# Mutating a minibinder against an archaeal peptidoglycan binding-like protein

The target was a peptidoglycan binding-like domain-containing protein from Archaea, or possibly one domain of it. Its site was a broad, mostly helical surface of aliphatic and aromatic side chains interspersed with charged ones.

Target sequence: MLGGLYGFFIGFEEEPFTGEFGDRNLSSGMKGDDVTRLQEILNAAHEEKIGVDGSFGSQTEGAVKAFQEEDGLTVDGIVGKMTSAALQVIEIVETIDDEDTDEDIVQAETAFQKLISDMPFDVEQAIQKIWKRRLGLKIESLTIWWE

Starting binder, 94 residues: MTREEILKILEEAREDYVELLKKLVPEEKVEKYAEVFREMIENPESYNRKEFRKLLKKMKKRGAFSFPGAFIAFRFLRLVNILWEIVEEEERER

The predicted pose of the binder on its target:
């Protein structure tokens, strides 16, 4: 027993979760306010509503899988980093009633950047190649994109 | 650069972005994104960075929403905005 060095033997405690949505992976059987938040976001994203009870049951898992399939994510029913970030982008889109502010746009861009490292290839580099091919060096030197 | 030159570059870039989409999104969604890109080019005043939320809602309404596709659409919108800003800057300096 090497106490605080390794947290694996305390990862299944039933203490109330006090963190925020996205601080932990969510899957079937889990409970907490972050599960309530997940259920609210899923209901904002889909016409077919699920119960909002803070318990990750079969309805919640089904809704997560549907979201993952629609968004081109791995369909595993687990709300990991990729799924939670995509849901946070949806939350920005679906729950703000007014026109986006500059802060909202930056927040959405930041959420997208968080997900880019897990894409199947370097999408930013692919986009830079399109810029070079279609715009040439003249536009790049005017904008100073990399320095 | 002239307006005509910018439009030609944007159409060619749109084709490149569509080819990129084919690697990232389900095939059935590609044409719906391509429609959005065409609308961005044709109606630039209706699309800007401040309307990113409206762009995502429009794509969702067309059944085109996915995270990889939304990211590519956002990056194409940035290209459109930058190129039209160049045209506007040159027209102001006449």
């Amino acid at each position: 027993m090497l106490g605080g060095l390794y947290g694996f033997f305390i990862g299944f405690e039933e203490e109330p979760f006090t963190g925020e949505f996205g601080d932990r992976n969510l899957s079937s059987g889990m409970k907490g306010d972050d599960v309530t938040r997940l259920q609210e976001i899923l209901n904002a994203a889909h016409e077919e509503k699920i119960g909002v009870d803070g318990s990750f049951g079969s309805q919640t898992e089904g809704a997560v899988k549907a979201f993952q399939e629609e968004d081109g994510l791995t369909v595993d029913g687990i709300v990991g980093k990729m799924t939670s970030a995509a849901l946070q982008v949806i939350e920005i889109v679906e729950t703000i009633d007014d026109e986006d502010t500059d802060e909202d746009i930056v927040q959405a861009e930041t959420a997208f950047q968080k997900l880019i490292s897990d894409m199947p290839f370097d999408v930013e580099q692919a986009i830079q190649k399109i810029w070079k091919r279609r715009l040439g060096l003249k536009i790049e030197s005017l904008t100073i994109w990399w320095e | 650069m002239t307006r005509e030159e910018i439009l030609k570059i944007l159409e060619e870039a749109r084709e490149d972005y569509v080819e990129l989409l084919k690697k990232l999104v389900p095939e059935e969604k590609v044409e719906k994104y391509a429609e959005v890109f065409r609308e961005m080019i044709e109606n630039p005043e209706s699309y800007n960075r401040k309307e990113f939320r409206k762009l995502l809602k429009k794509m969702k309404k067309r059944g085109a929403f996915s995270f990889p596709g939304a990211f590519i659409a956002f990056r194409f919108l940035r290209l459109v905005n930058i190129l039209w800003e160049i045209v506007e800057e040159e027209e102001r300096e006449r």

All structures and outcomes here were computed, and none of the binders was made or assayed.

At the start, binder helix 1 lay against target Ile130, Arg133 and Arg134, helix 3 against Val93 and Ile96, and helix 4 against Phe112, Met119 and Trp131. Each mutant was built from, and compared with, the incumbent, meaning the best binder up to that point.

## Mutant 1

Tyr17Met/Phe67Tyr/Pro68Ile/Leu77Tyr gave a large predicted gain in affinity and became the incumbent. Binder Phe67 had rested against target Phe112, Leu115 and Met119. Tyr67 instead lay among target Met82, Ala85, Ala86, Val89 and Met119, hydrogen bonding to the Leu115 backbone and, through its own backbone, to Asp71. Tyrosine plausibly suited this pocket by combining a hydrophobic ring with a polar tip.

Binder Pro68 had only grazed the target, whereas Ile68 met its Met82 and Met119. Binder Met17 kept the old contacts with target Ile127 and Ile130, and position 77 remained without a stable partner. The contacts pointed to positions 67 and 68, although no mutation was tried alone.

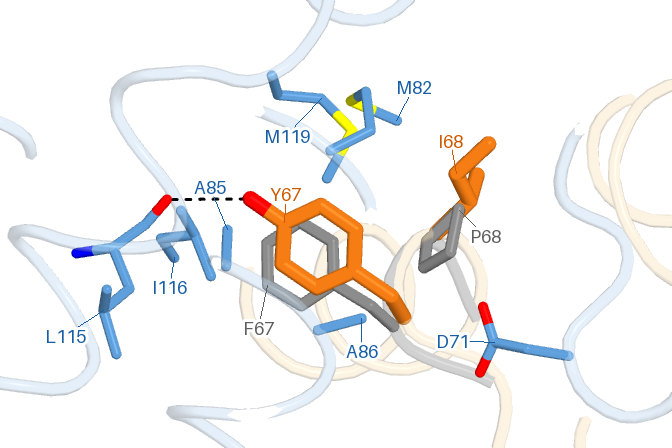
Phe67Tyr and Pro68Ile near target Asp71, Met82 and Met119, with old side chains gray, new ones orange and target residues blue. In every panel, a dashed line is a polar contact in that particular model; the text goes by what most predictions agree on, which may be fewer bonds.

## Mutant 2

Ala13Leu/Lys60Arg/Phe65Tyr/Arg75Ser scored far below the incumbent and could not be placed reliably on the target. Binder Lys60 and Arg75 had formed salt bridges with target Glu94 and Glu124, respectively. Arginine preserved the charge at 60, but serine removed both charge and reach at 75, making it a plausible cause.

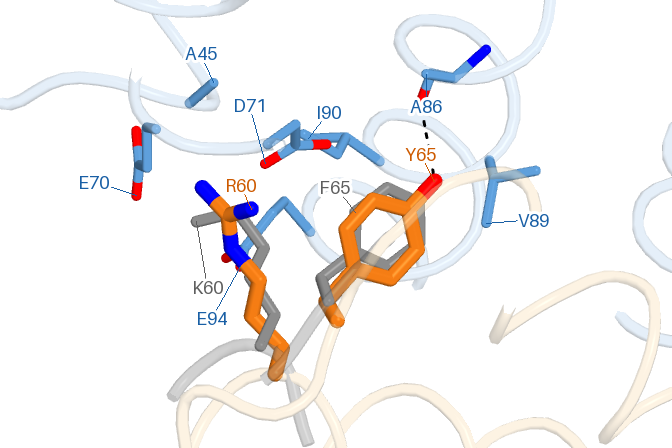
Lys60Arg and Phe65Tyr beside target Val89, Ile90 and Glu94.

## Mutant 3

With Leu24Val/Arg78Tyr, predicted affinity fell sharply. Binder Leu24 had touched target Val123, and binder Arg78 had lain against target Trp146. Valine may have been too short, and tyrosine would forfeit any attraction between a positive charge and the indole ring, but the modelled complex was too uncertain to tell.

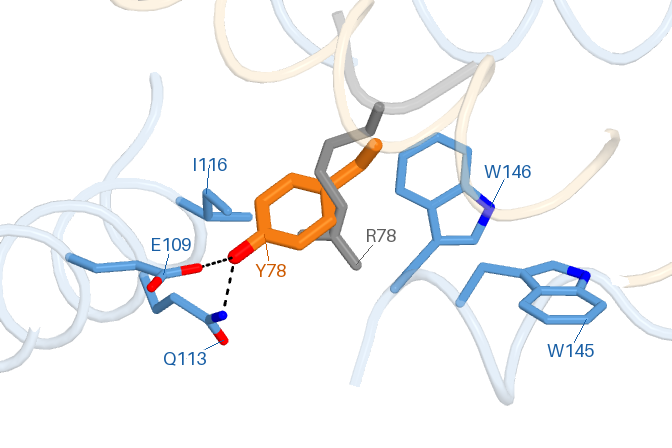
Arg78Tyr near target Trp145 and Trp146.

## Mutant 4

Leu24Phe/Tyr67Arg was predicted to bind far more weakly. No dependable binding mode emerged. Arginine would bring a charge into the largely nonpolar pocket that held binder Tyr67, a probable penalty, while phenylalanine at 24 may have crowded target Val123.

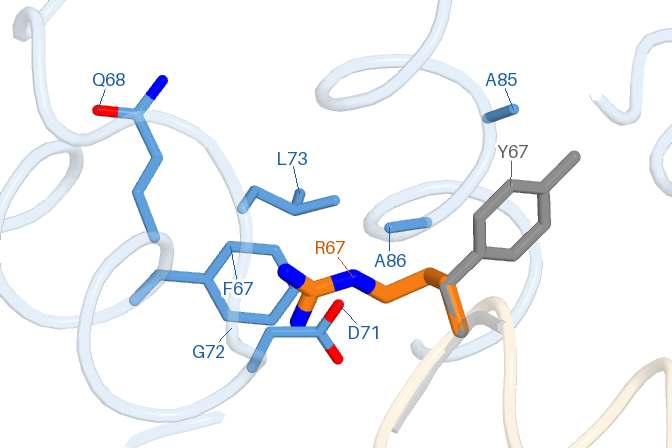
Tyr67Arg laid onto the earlier design's pose, near target Asp71, Ala85 and Ala86.

## Mutant 5

Arg53Glu/Tyr67Leu/Ile72Leu/Leu83Glu produced a large predicted loss, with the binder's position unresolved. The glutamates reversed the charge that had paired with target Asp100 and replaced a hydrophobic contact with target Leu135. Leucine at 67 lacked tyrosine's ring and hydroxyl. Any of these could have mattered, whereas binder Ile72 had only brushed target Ile127.

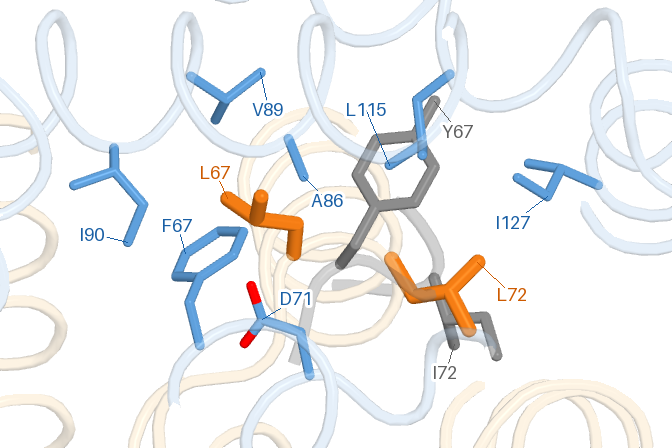
Tyr67Leu and Ile72Leu with target Ala86, Val89, Leu115 and Ile127.

## Mutant 6

Glu12Pro/Phe65Tyr/Ile68Val/Arg75Tyr greatly decreased predicted affinity and left no trustworthy arrangement to inspect. Binder Glu12 and Arg75 had paired with target Arg134 and Glu124, and neither replacement could form a salt bridge. Proline may also have distorted helix 1, and valine at 68 offered less surface to target Met82 and Met119.

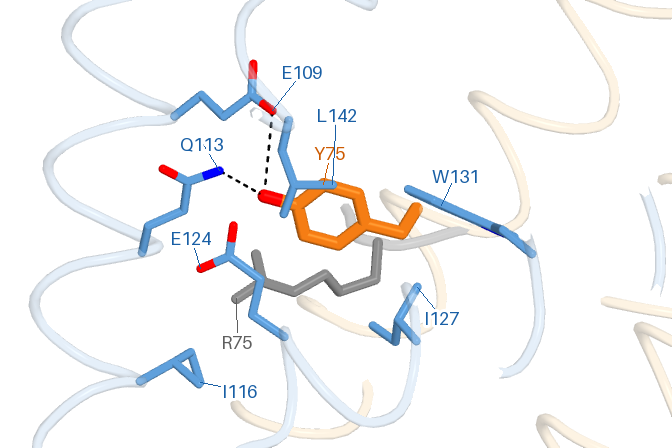
Arg75Tyr among target Glu124, Ile127 and Trp131.

## Mutant 7

Arg53Trp/Phe65Tyr left predicted affinity essentially unchanged and was not kept. Binder Arg53 had contacted target Ile92, Ile96 and Ala108 and formed a salt bridge with Asp100. Tryptophan gave up that bridge but spread across target Ile92, Val93, Ile96, Ile105, Glu109 and Phe112.

Binder Tyr65 retained target Ile90 but lost Val89, and binder Tyr67 lost its hydrogen bond to target Leu115. Added hydrophobic burial may have offset these losses.

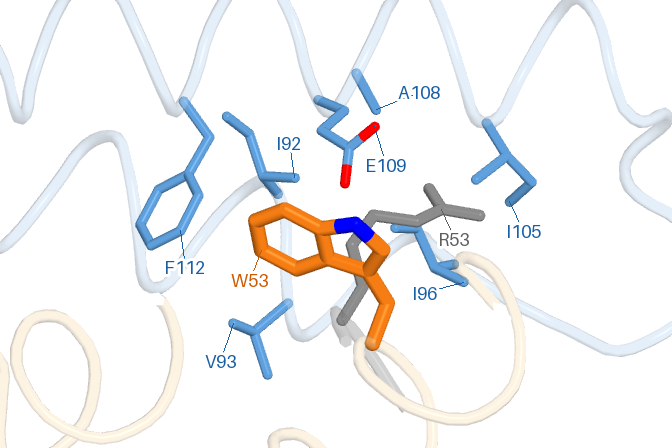
Arg53Trp against target Ile92, Ile96, Ile105 and Phe112.

## Mutant 8

For Lys54Glu/Tyr67Leu, predicted affinity fell steeply, and the binding geometry was uncertain. Binder Lys54 had made only marginal contact with target Ile96, while binder Tyr67 had been closely engaged. Losing the tyrosine seemed the likelier cause, although the charge reversal could have contributed on this acidic target.

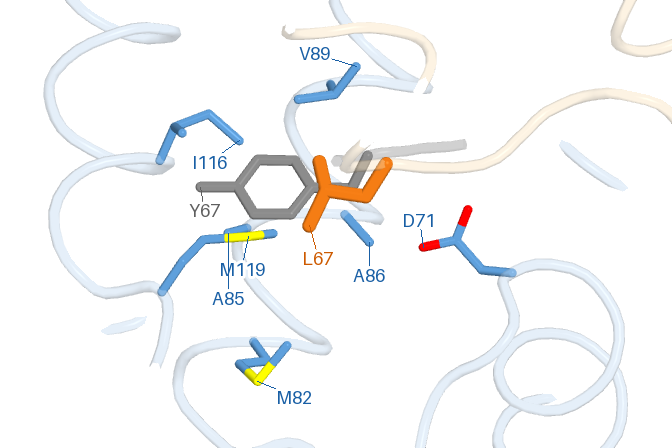
Tyr67Leu with target Met82, Ala85, Val89 and Met119.

## Mutant 9

Ala13Val/Ile82Leu was predicted to bind more tightly, and both mutations were carried forward. Binder Ala13 had scarcely reached target Ile130 and Arg134, whereas valine settled against Trp131 and Arg134. Binder Leu82 kept isoleucine's contact with target Leu142 and added Trp145.

These modest hydrophobic changes apparently outweighed losses elsewhere, including the salt bridge from binder Glu12 to target Arg134. Their separate contributions remained unknown.

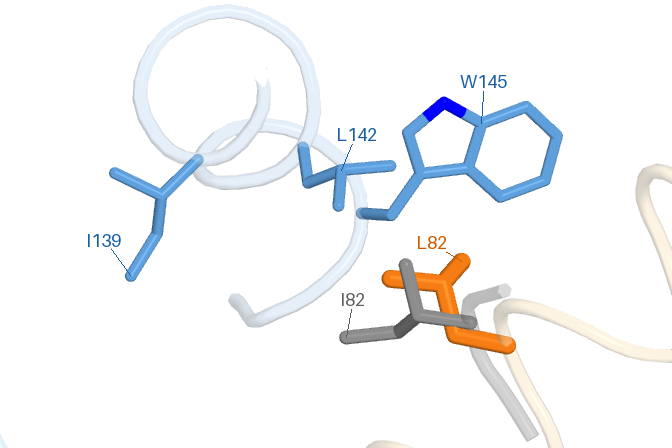
Ile82Leu beside target Ile139, Leu142 and Trp145.

## Mutant 10

Ile9Tyr/Tyr67Phe/Phe74Thr/Arg78Val scored far below the new incumbent and had no well-defined placement. Phenylalanine at 67 lacked the hydroxyl that probably bonded to the target's Leu115 backbone. Binder Phe74 had covered target Phe112, Gln113 and Ile116, and binder Arg78 had hydrogen bonded to the backbone of target Trp146. Their smaller replacements probably could not do the same.

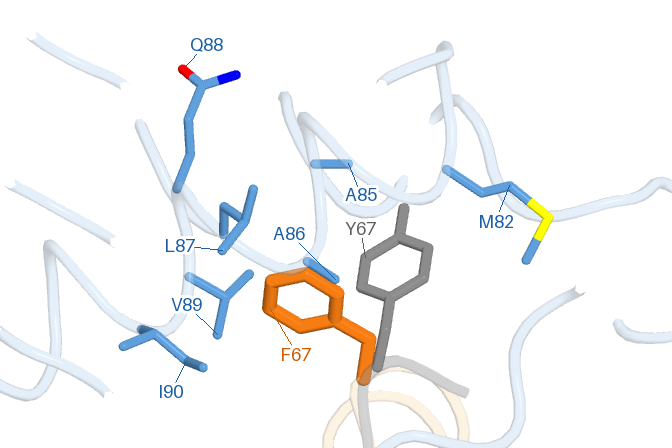
Tyr67Phe superimposed on the earlier design's pose, with target Met82, Ala86 and Val89.

## Mutant 11

Phe65Tyr/Ser66His/Tyr67Leu/Arg75Ser brought a large predicted loss. Binder Leu67 stayed in the pocket but lost target Met82 and the hydrogen bonds to Asp71 and Leu115. Binder Ser75 still touched target Ile127, without arginine's Glu124 salt bridge or Trp131 contact. In the binder's loop, His66 leaned on target Asp71, while Tyr65 only skimmed the surface. Nonpolar contact alone seemed insufficient at 67 and 75.

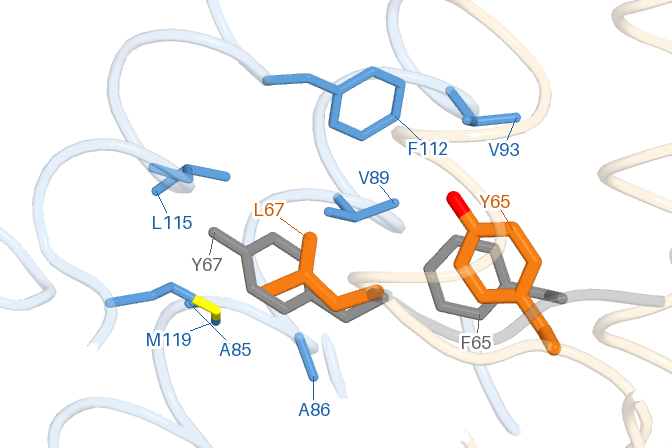
Tyr67Leu and Phe65Tyr near target Ala86, Val89, Val93 and Met119.

## Mutant 12

With Val13Ala/Tyr67Phe/Ile68Lys/Tyr77Leu, predicted affinity decreased greatly, and the binder shifted. Its Phe67 touched target Asp71, Ala86 and Val89 without tyrosine's hydrogen bonds. Binder Ala13 and Lys68 had no lasting partners, although Leu77 reached target Ile105. Charged lysine was probably a poor match for the target methionines that isoleucine had covered.

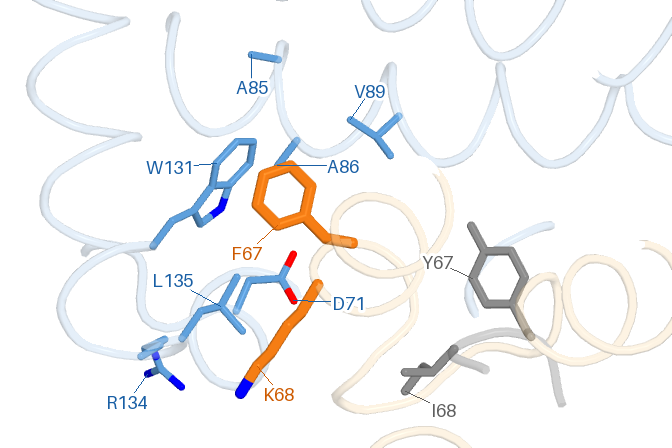
Tyr67Phe and Ile68Lys with target Asp71, Ala86 and Val89, the old binder laid onto the new pose.

## Mutant 13

Met17Val/Lys54Tyr/Leu56Val/Tyr67Arg was predicted to bind much more weakly, and in a different orientation. Binder Arg67 lay outside the hydrophobic pocket, among target Asp98, Asp100 and Asp102, consistent with its charge favoring acidic surroundings. The valines lost the contacts of binder Met17 with target Trp131 and of binder Leu56 with target Val93 and Phe112. Position 54 exchanged target Ile96 for Glu70.

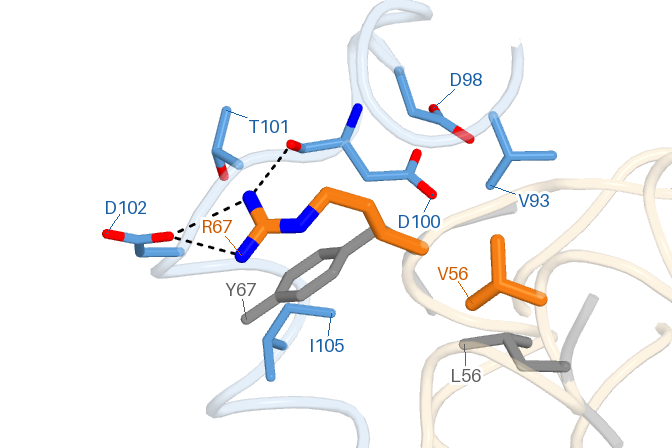
Tyr67Arg and Leu56Val with target Val93, Asp98, Asp100 and Asp102, the old binder overlaid on the new pose.

## Mutant 14

Lys29Tyr/Phe65Ile scored far below the incumbent. Binder Lys29 had hydrogen bonded to the backbone of target Glu70, and binder Phe65 had covered target Val89 and Ile90. Both replacements merely grazed target Asp71, and binder Glu51 and Arg53 lost contacts too, suggesting that the loosening spread beyond the mutated sites.

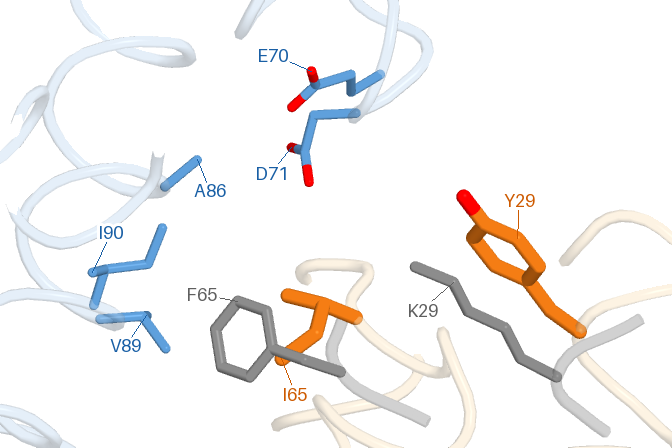
Phe65Ile and Lys29Tyr near target Glu70, Asp71, Val89 and Ile90.

## Mutant 15

For Lys54Tyr/Lys57Ile/Ala70Ile/Arg75Tyr, the result was a large predicted loss. The contacts did not readily explain it: binder Ile70 gained a hold on target Val89 and Phe112, and binder Tyr75 added target Met119, Trp145 and a hydrogen bond to Trp146. Possible costs were the lost salt bridge to target Glu124, reduced positive charge, and the separation of binder Leu24, Pro26 and position 54 from their partners.

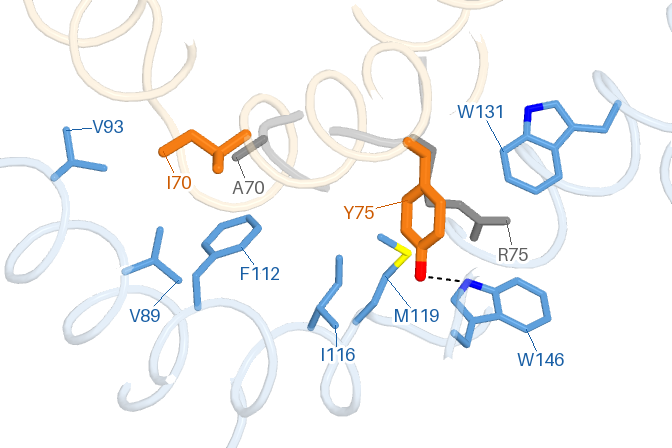
Arg75Tyr and Ala70Ile among target Val89, Phe112, Trp131 and Trp146.

## Mutant 16

Asp16Tyr/Met17Ile/Glu51Leu/Arg78Met made predicted affinity fall sharply, with no credible model of the complex. Binder Asp16 had formed salt bridges with target Arg133 and Arg134, which tyrosine could not replace. Methionine at 78 likewise lacked arginine's hydrogen bond donors for the target's Trp146 backbone. Either loss may have contributed.

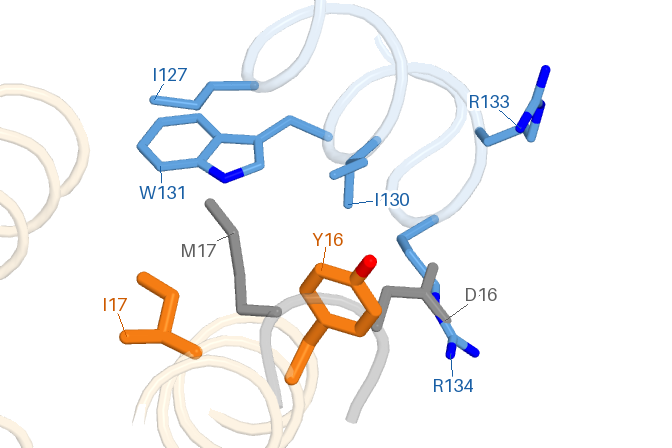
Asp16Tyr and Met17Ile beside target Trp131, Arg133 and Arg134.

## Mutant 17

Ile41Val/Phe52Leu/Tyr67Arg/Arg75Ser was predicted to bind far more weakly, and its position remained unclear. The mutations at 67 and 75 had each appeared in earlier losses, making them natural suspects. Binder Phe52 also gave up the ring that had met target Phe112, while Ile41 had lain outside the interface.

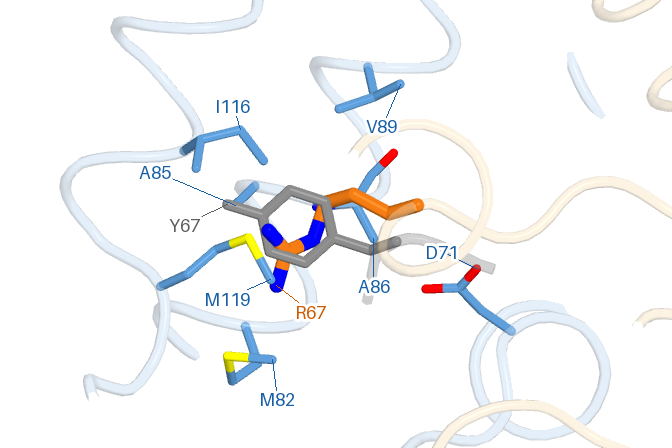
Tyr67Arg with target Asp71, Met82, Val89 and Met119.

## Mutant 18

With Leu20Phe/Leu56Trp/Leu82Tyr/Ile86Gln, predicted affinity decreased steeply. Binder Leu20 had fitted against target Ala126, Leu56 against target Val93 and Phe112, and Leu82 against target Leu142 and Trp145. Bulky aromatics may have overfilled these spaces, although no reliable structure was available to confirm it.

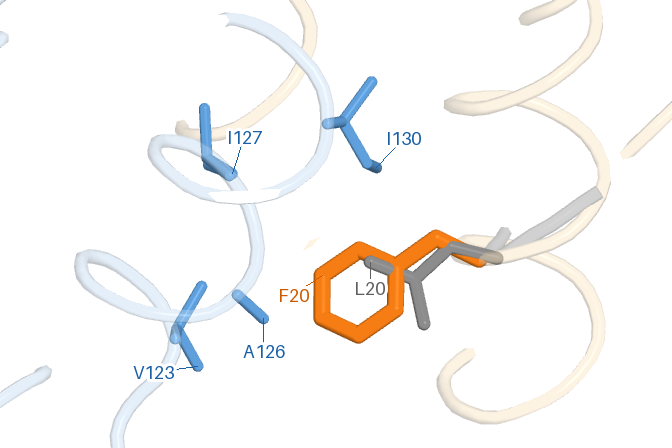
Leu20Phe near target Val123, Ala126 and Ile130.

## The best design and what the predictions favored

Mutant 9 was the best overall and scored far above the start, with a confidently predicted interface. It carried Ala13Val/Tyr17Met/Phe67Tyr/Pro68Ile/Leu77Tyr/Ile82Leu.

Final sequence: MTREEILKILEEVREDMVELLKKLVPEEKVEKYAEVFREMIENPESYNRKEFRKLLKKMKKRGAFSYIGAFIAFRFYRLVNLLWEIVEEEERER

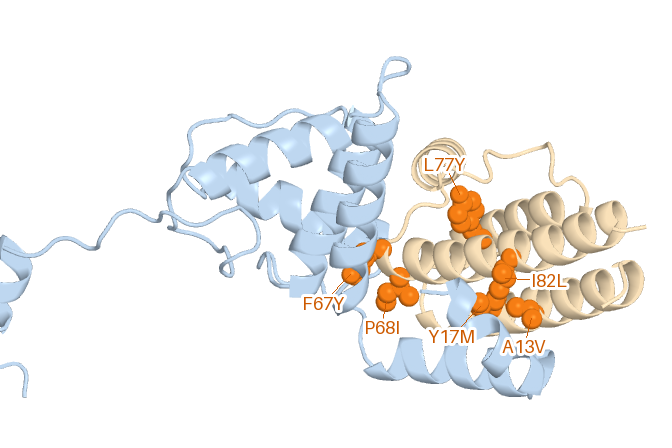
The final complex, with the target pale blue, the binder pale orange and side chains that differ from the start as orange spheres.

Because mutations always came in groups, preferences at single positions were inferences. The predictions favored an interface centered on binder helix 4, with tyrosine at 67 for both burial and hydrogen bonding, and isoleucine at 68 against target Met82 and Met119. Phenylalanines at 65, 71 and 74 covered further hydrophobic surface, supported by moderately sized nonpolar residues at 13, 17, 20, 24, 56, 79 and 82.

Around this core, the favored design matched binder Asp16 to target Arg133 and Arg134, and binder Lys60 and Arg75 to target Glu94 and Glu124. Binder Lys29 and Arg78 supplied hydrogen bonds to the target backbone. Position 53 accepted arginine or, alongside Phe65Tyr, tryptophan.

The predictions argued most consistently against replacing binder Tyr67, Arg75 or Arg78. More tentatively, they disfavored charges at 67 or 68 and bulky aromatics in place of the interface leucines.